A single tyrosine stands out among the charged side chains of a mostly helical site on the iron-containing alcohol dehydrogenase of Kandleria vitulina, the target of this nanobody. Every structure and outcome here is a computational prediction, with no assay behind it.

Target sequence, possibly one domain of the enzyme: MNVYKNPTCFSRWSVRPRWMKHVLSEKTVDRFVKYGVNVFNIDPSLDKMDIANKAIEETYKFFESINIPMHLREVGIDESRIDEMAHHVAINEGLDEAWVPLQEKDISDIFRASL

Starting nanobody: QVQLQESGGGLVQAGGSLRLSCAASGGDYDFRSEAWFRQAPGKAREFAAGIRIFLEYTDYEDSVKGRFTISRDNAKNTMYLQMNSLKPEDTAVYYCAATTNFLSSYDYNEGDFDYWGKGTQVTVSS

Numbering runs sequentially along each chain, without an antibody scheme. The tyrosine is target Y60, initially met by the binder's CDR2 and CDR3. Each candidate modifies the baseline, the best design so far, and replaces it only by improving on it.

## Candidate 1

L55T, in CDR2, gives a poorer predicted binder. The leucine lies against target N53, I56 and E57, while the variant has no reliable placement. Smaller, more polar threonine may cover this patch less well in the starting background.

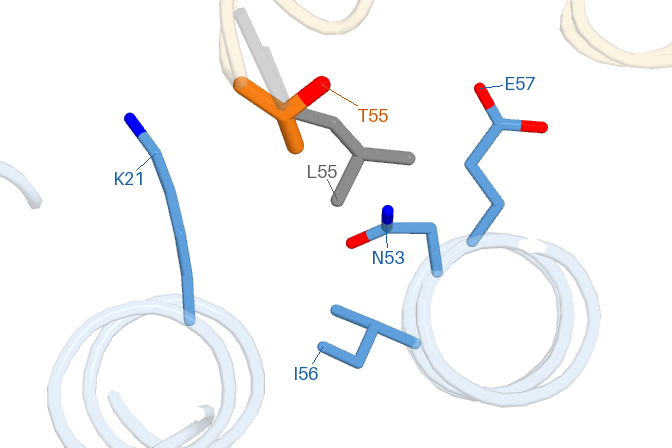
L55T laid onto the baseline pose near target K21, N53, I56 and E57, with the old side chain gray, the new one orange and target residues blue. In every panel, a dashed line is a polar contact in that particular model; the text goes by what most predictions agree on, which may be fewer bonds.

## Candidate 2

With F102L, in CDR3, predicted binding is weaker. The phenylalanine rests against target E57, Y60 and K61, and with leucine the complex becomes uncertain. Leucine keeps the hydrophobicity, so the ring's size and flat face probably matter.

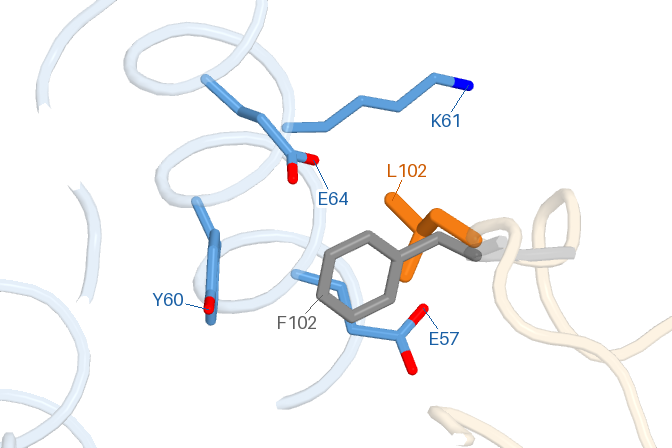
F102L overlaid on the baseline pose, beside target E57, Y60, K61 and E64.

## Candidate 3

D30N leaves predicted binding essentially unchanged. Neither side chain at this CDR1 position holds a steady contact, so the charge seems to matter little. Binder Y106 picks up target L46 without evident benefit, and D30 stays.

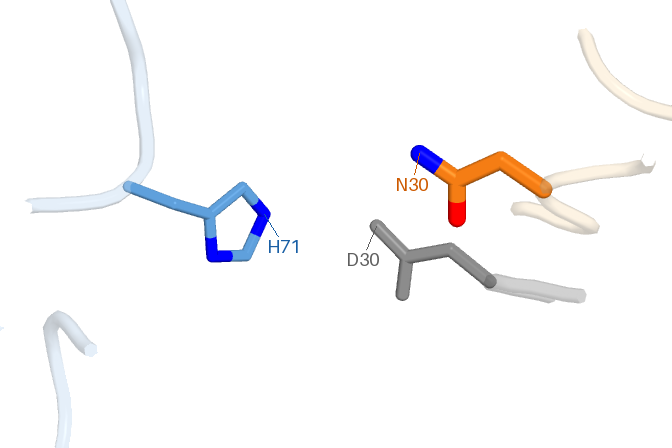
D30N, shown with target H71.

## Candidate 4

T58P is a better predicted binder and becomes the baseline. This CDR2 position makes no lasting contact before or after, so contacts do not explain the gain. Proline restricts the backbone and might steady the neighbouring binder Y57.

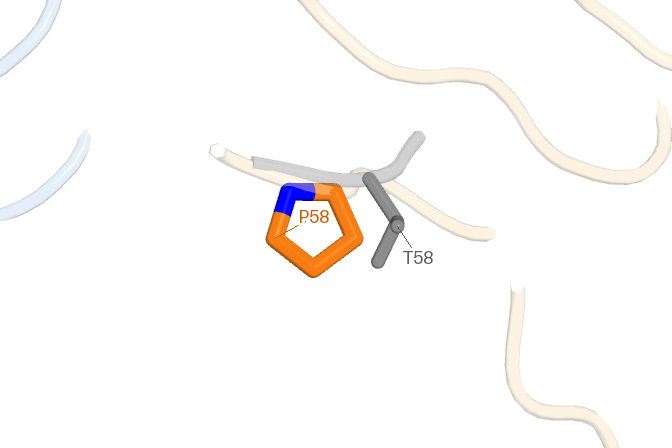
T58P, with no target residue close enough to draw.

## Candidate 5

Predicted binding weakens with F54Q. This CDR2 phenylalanine nestles among target P17, R18, K21 and Y60, and its backbone hydrogen-bonds to K21. The variant cannot be placed with confidence, plausibly because polar glutamine replaces a broad nonpolar surface.

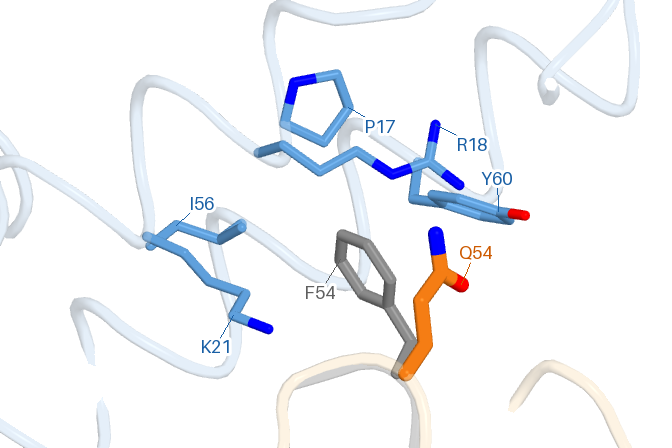
F54Q superposed on the baseline pose, among target P17, R18, K21, I56 and Y60.

## Candidate 6

S33A+L55T makes predicted binding stronger, and both substitutions join the baseline. Binder position 33 has no steady contact either way. T55 keeps the leucine's contacts with target I56 and E57 but gives up K21 and N53, while binder D30 approaches the like-charged target E64.

These contacts do not account for the gain. L55T alone was unfavourable before T58P, so its effect may depend on context, or S33A may outweigh it. Neither substitution can take the credit alone.

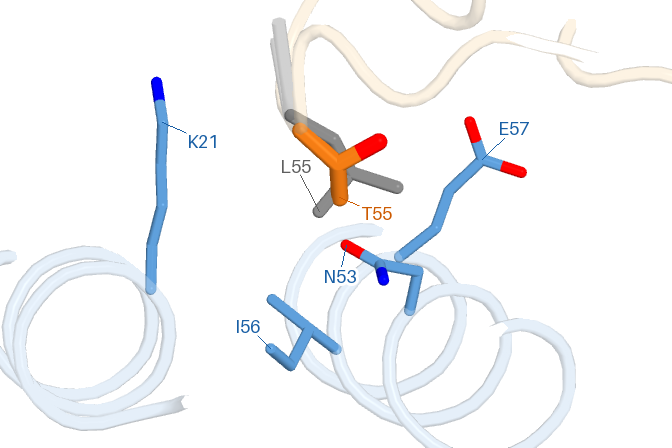
L55T beside target K21, N53, I56 and E57.

## Candidate 7

Y57R, in CDR2, is a much poorer predicted binder. The tyrosine lies across target M49, D50 and N53 and hydrogen-bonds to the side chain and backbone of D50. Arginine could in principle pair with that aspartate, yet no dependable pose emerges, suggesting that shape counts for more than opposite charge here.

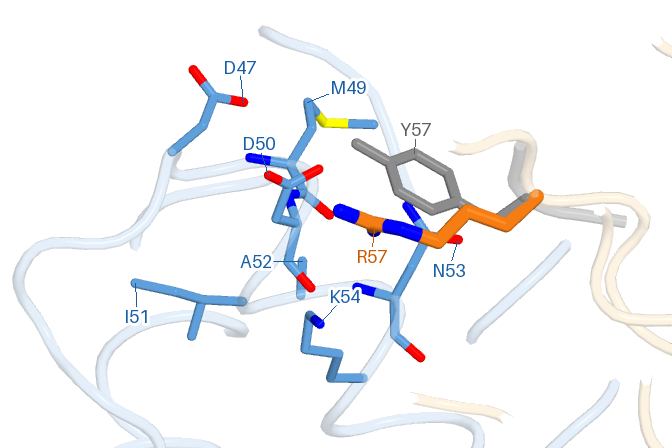
Y57R laid onto the baseline pose, near target D47, M49, D50, N53 and K54.

## Candidate 8

Predicted binding is far weaker with T55I+Y106P. In the baseline, binder T55 touches target I56 and E57, and Y106, in CDR3, touches target I42 and K54. The variant's placement is unresolved. Proline removes a ring and may distort CDR3, but the two effects cannot be separated.

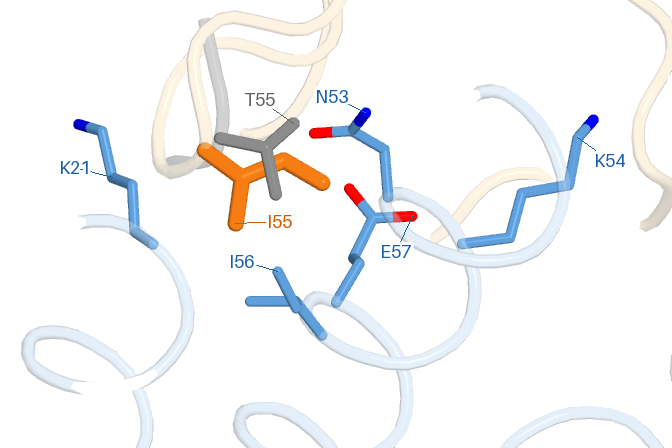
T55I overlaid on the baseline pose, with target K21, N53, K54, I56 and E57.

## Candidate 9

S104D, in CDR3, yields a much better predicted binder and is carried forward. The serine has no steady partner, whereas aspartate forms a salt bridge with target K61. The backbone of binder L103 also gains a hydrogen bond to target K54, so the new charge pair may help seat the loop between these lysines.

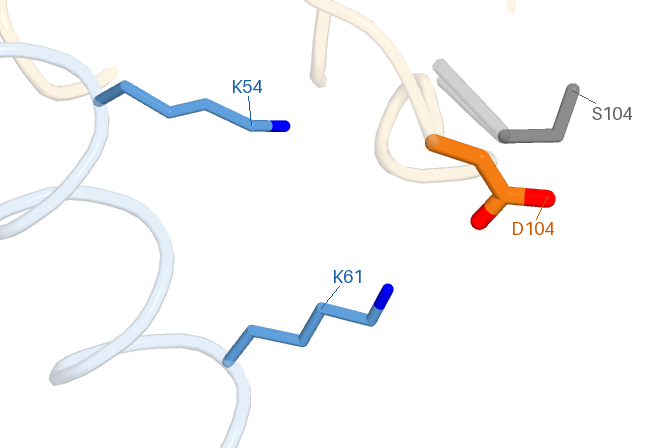
S104D with target K54 and K61.

## Candidate 10

F102K makes predicted binding far weaker. The ring's contacts with target E57, Y60 and K61 give way to an uncertain complex. Lysine might reach nearby carboxylates, but it brings positive charge toward target K61 and, like leucine, lacks an aromatic face.

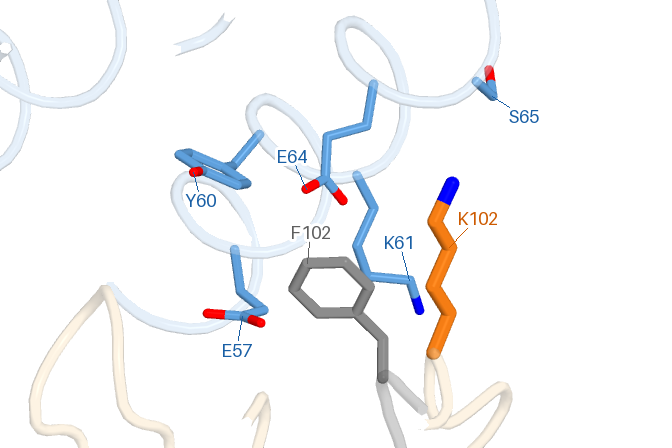
F102K among target E57, Y60, K61, E64 and S65.

## Candidate 11

F54R is a far poorer predicted binder. The phenylalanine now sits against target P17, R18, I56 and Y60, and the arginine variant finds no convincing position. A positive charge probably suits neither the nonpolar surface nor target R18 and K21.

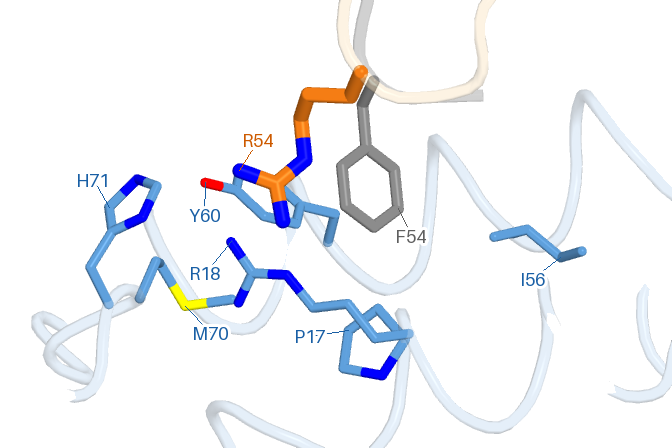
F54R superposed on the baseline pose, near target P17, R18, I56, Y60, M70 and H71.

## Candidate 12

With D104G, predicted binding is much weaker. The salt bridge to target K61 disappears, as do the hydrogen bonds from binder L103 to target K54 and from binder Y57 to the backbone of target D50. This supports an anchoring role for the aspartate, though glycine's flexibility may contribute.

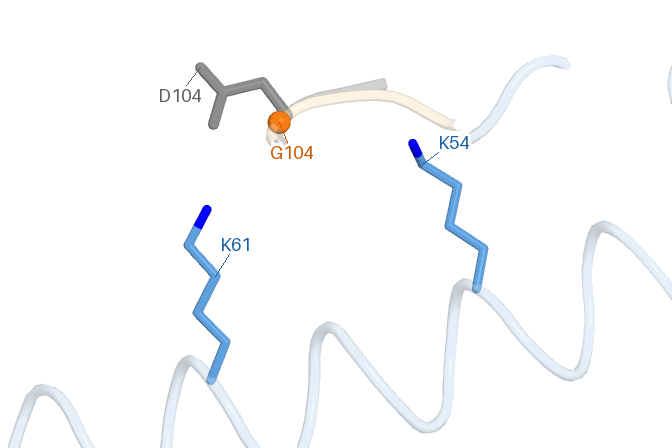
D104G beside target K54 and K61.

## Candidate 13

F54V gives weaker predicted binding. Valine retains target Y60 but loses P17, R18, I56 and the backbone hydrogen bond to K21, and binder T55 slips off target E57. Although nonpolar, valine appears too short to span the patch.

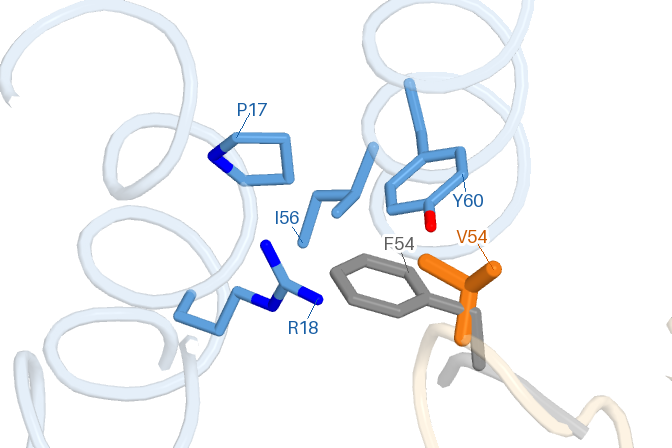
F54V with target P17, R18, I56 and Y60.

## Candidate 14

R52P+D104L is a much poorer predicted binder, with no trustworthy placement. Binder R52, in CDR2, pairs with target E57 despite sitting near the like-charged target K54, and binder D104 pairs with target K61. Both charges go together and proline may bend CDR2, so each substitution's share is unknown.

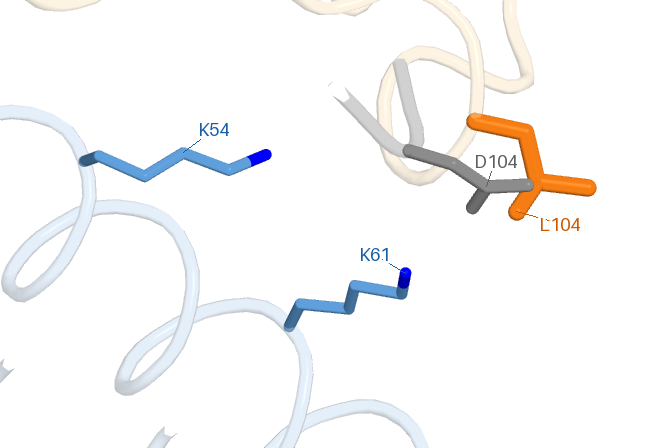
D104L laid onto the baseline pose, near target K54 and K61.

## Candidate 15

Predicted binding becomes far weaker with L103N. This CDR3 position loses its backbone hydrogen bond to target K54. Binder F102 leaves target E57, binder Y57 loses target M49 and the D50 backbone, and binder D104 nears the like-charged target E58. New hydrogen bonds between binder T55 and target E57 do not compensate. Since the leucine's own contact is through its backbone, its side chain may serve to shape the loop.

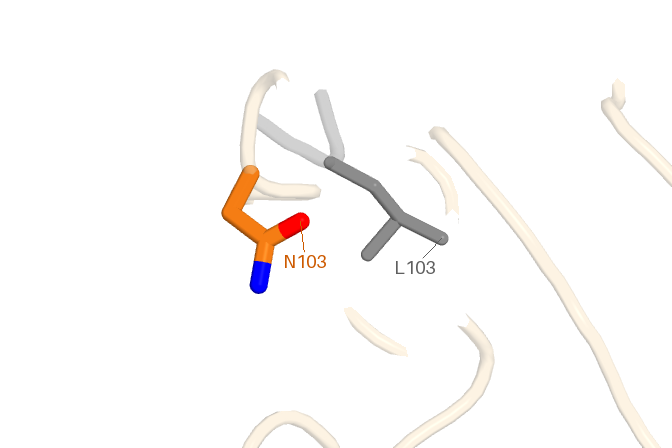
L103N, with no target residue near enough to show.

## Candidate 16

F54L is a poorer predicted binder. Leucine keeps target P17, I56 and Y60 and adds E57, but loses R18 and the backbone hydrogen bond to K21. Binder T55 shifts from target E57 to N53. In CDR1, R32 reaches target Y60, and D30 leaves target E64 to hydrogen-bond with H71. Even this larger aliphatic side chain seems unable to reproduce the ring's fit.

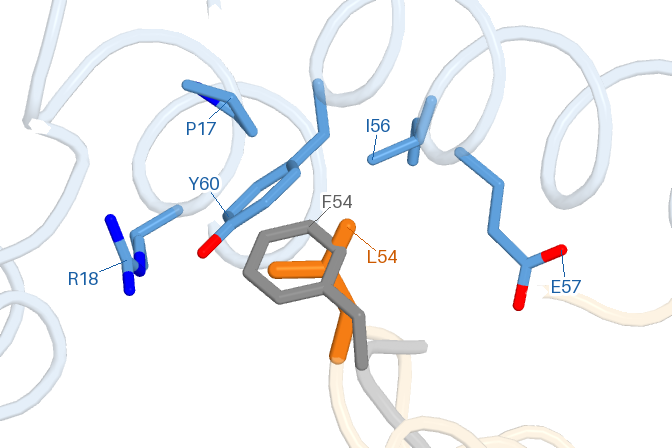
F54L among target P17, R18, I56, E57 and Y60.

## Candidate 17

L103N+S105D makes predicted binding much weaker. In the baseline, the L103 backbone bonds to target K54, which binder S105 only grazes. The variant has no well-defined pose. Adding an acid near that lysine does not rescue L103N, and the effect of S105D alone remains unknown.

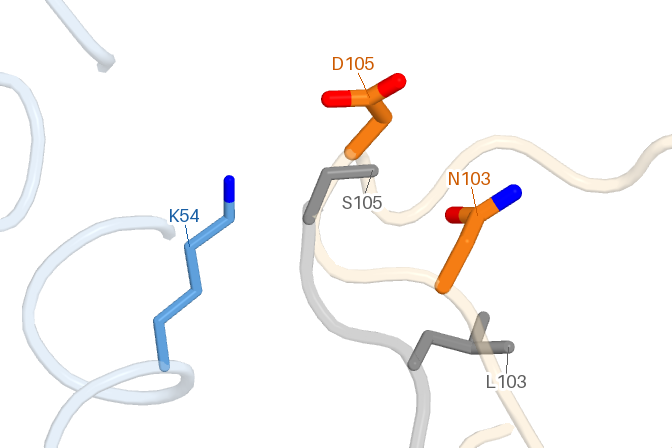
L103N+S105D overlaid on the baseline pose, beside target K54.

## Candidate 18

Predicted binding is weaker with Y57W. Tryptophan still hydrogen-bonds to target D50, lies against D50 and N53, and adds K54, but it loses M49 and the bond to the D50 backbone. An aromatic ring seems to preserve part of the fit, with tyrosine's shape and hydroxyl better matched.

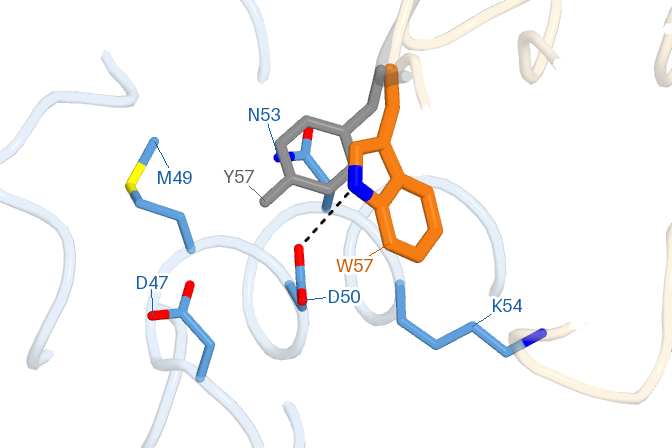
Y57W with target D47, M49, D50, N53 and K54.

## The best design

Candidate 9 is the best overall. It carries S33A+L55T+T58P+S104D and is a far better predicted binder than the start, with a confidently modelled interface.

Final nanobody: QVQLQESGGGLVQAGGSLRLSCAASGGDYDFRAEAWFRQAPGKAREFAAGIRIFTEYPDYEDSVKGRFTISRDNAKNTMYLQMNSLKPEDTAVYYCAATTNFLDSYDYNEGDFDYWGKGTQVTVSS

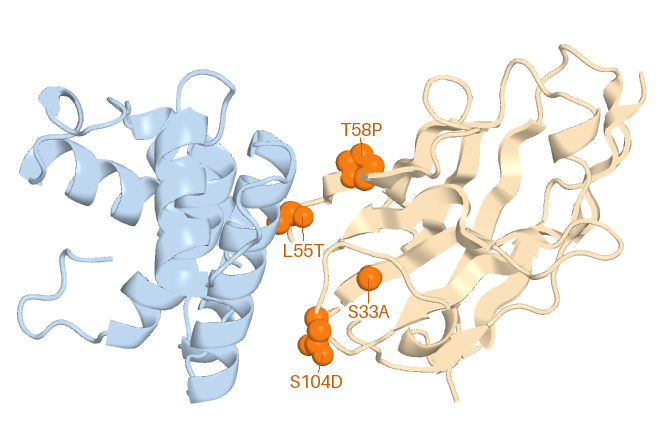
The whole final complex, with the target pale blue, the binder pale orange and side chains that differ from the start as orange spheres.

## What the target wants

The predictions favour three aromatic anchors on the binder. F54 covers target P17, R18, I56 and Y60, F102 meets target E57, Y60 and K61, and Y57 combines surface contact with hydrogen bonding at target D50. Every replacement tried at these positions weakens predicted binding, and the positively charged ones do so most.

In CDR3, they favour aspartate at 104, facing target K61, and leucine at 103, whose backbone meets target K54. Binder R32, R52 and E56 keep salt bridges to target E64, E57 and K21 respectively, although none is tested alone. Proline is favoured at binder position 58, threonine at 55 improves the prediction only in the company of A33 and P58, and position 30 tolerates asparagine.

The predictions argue against shrinking the aromatic anchors, trading them for charges or enlarging Y57 to tryptophan, and against removing the acid at 104 or putting asparagine at 103. Prolines at binder positions 52 and 106 also merit caution, though each appears only alongside another substitution.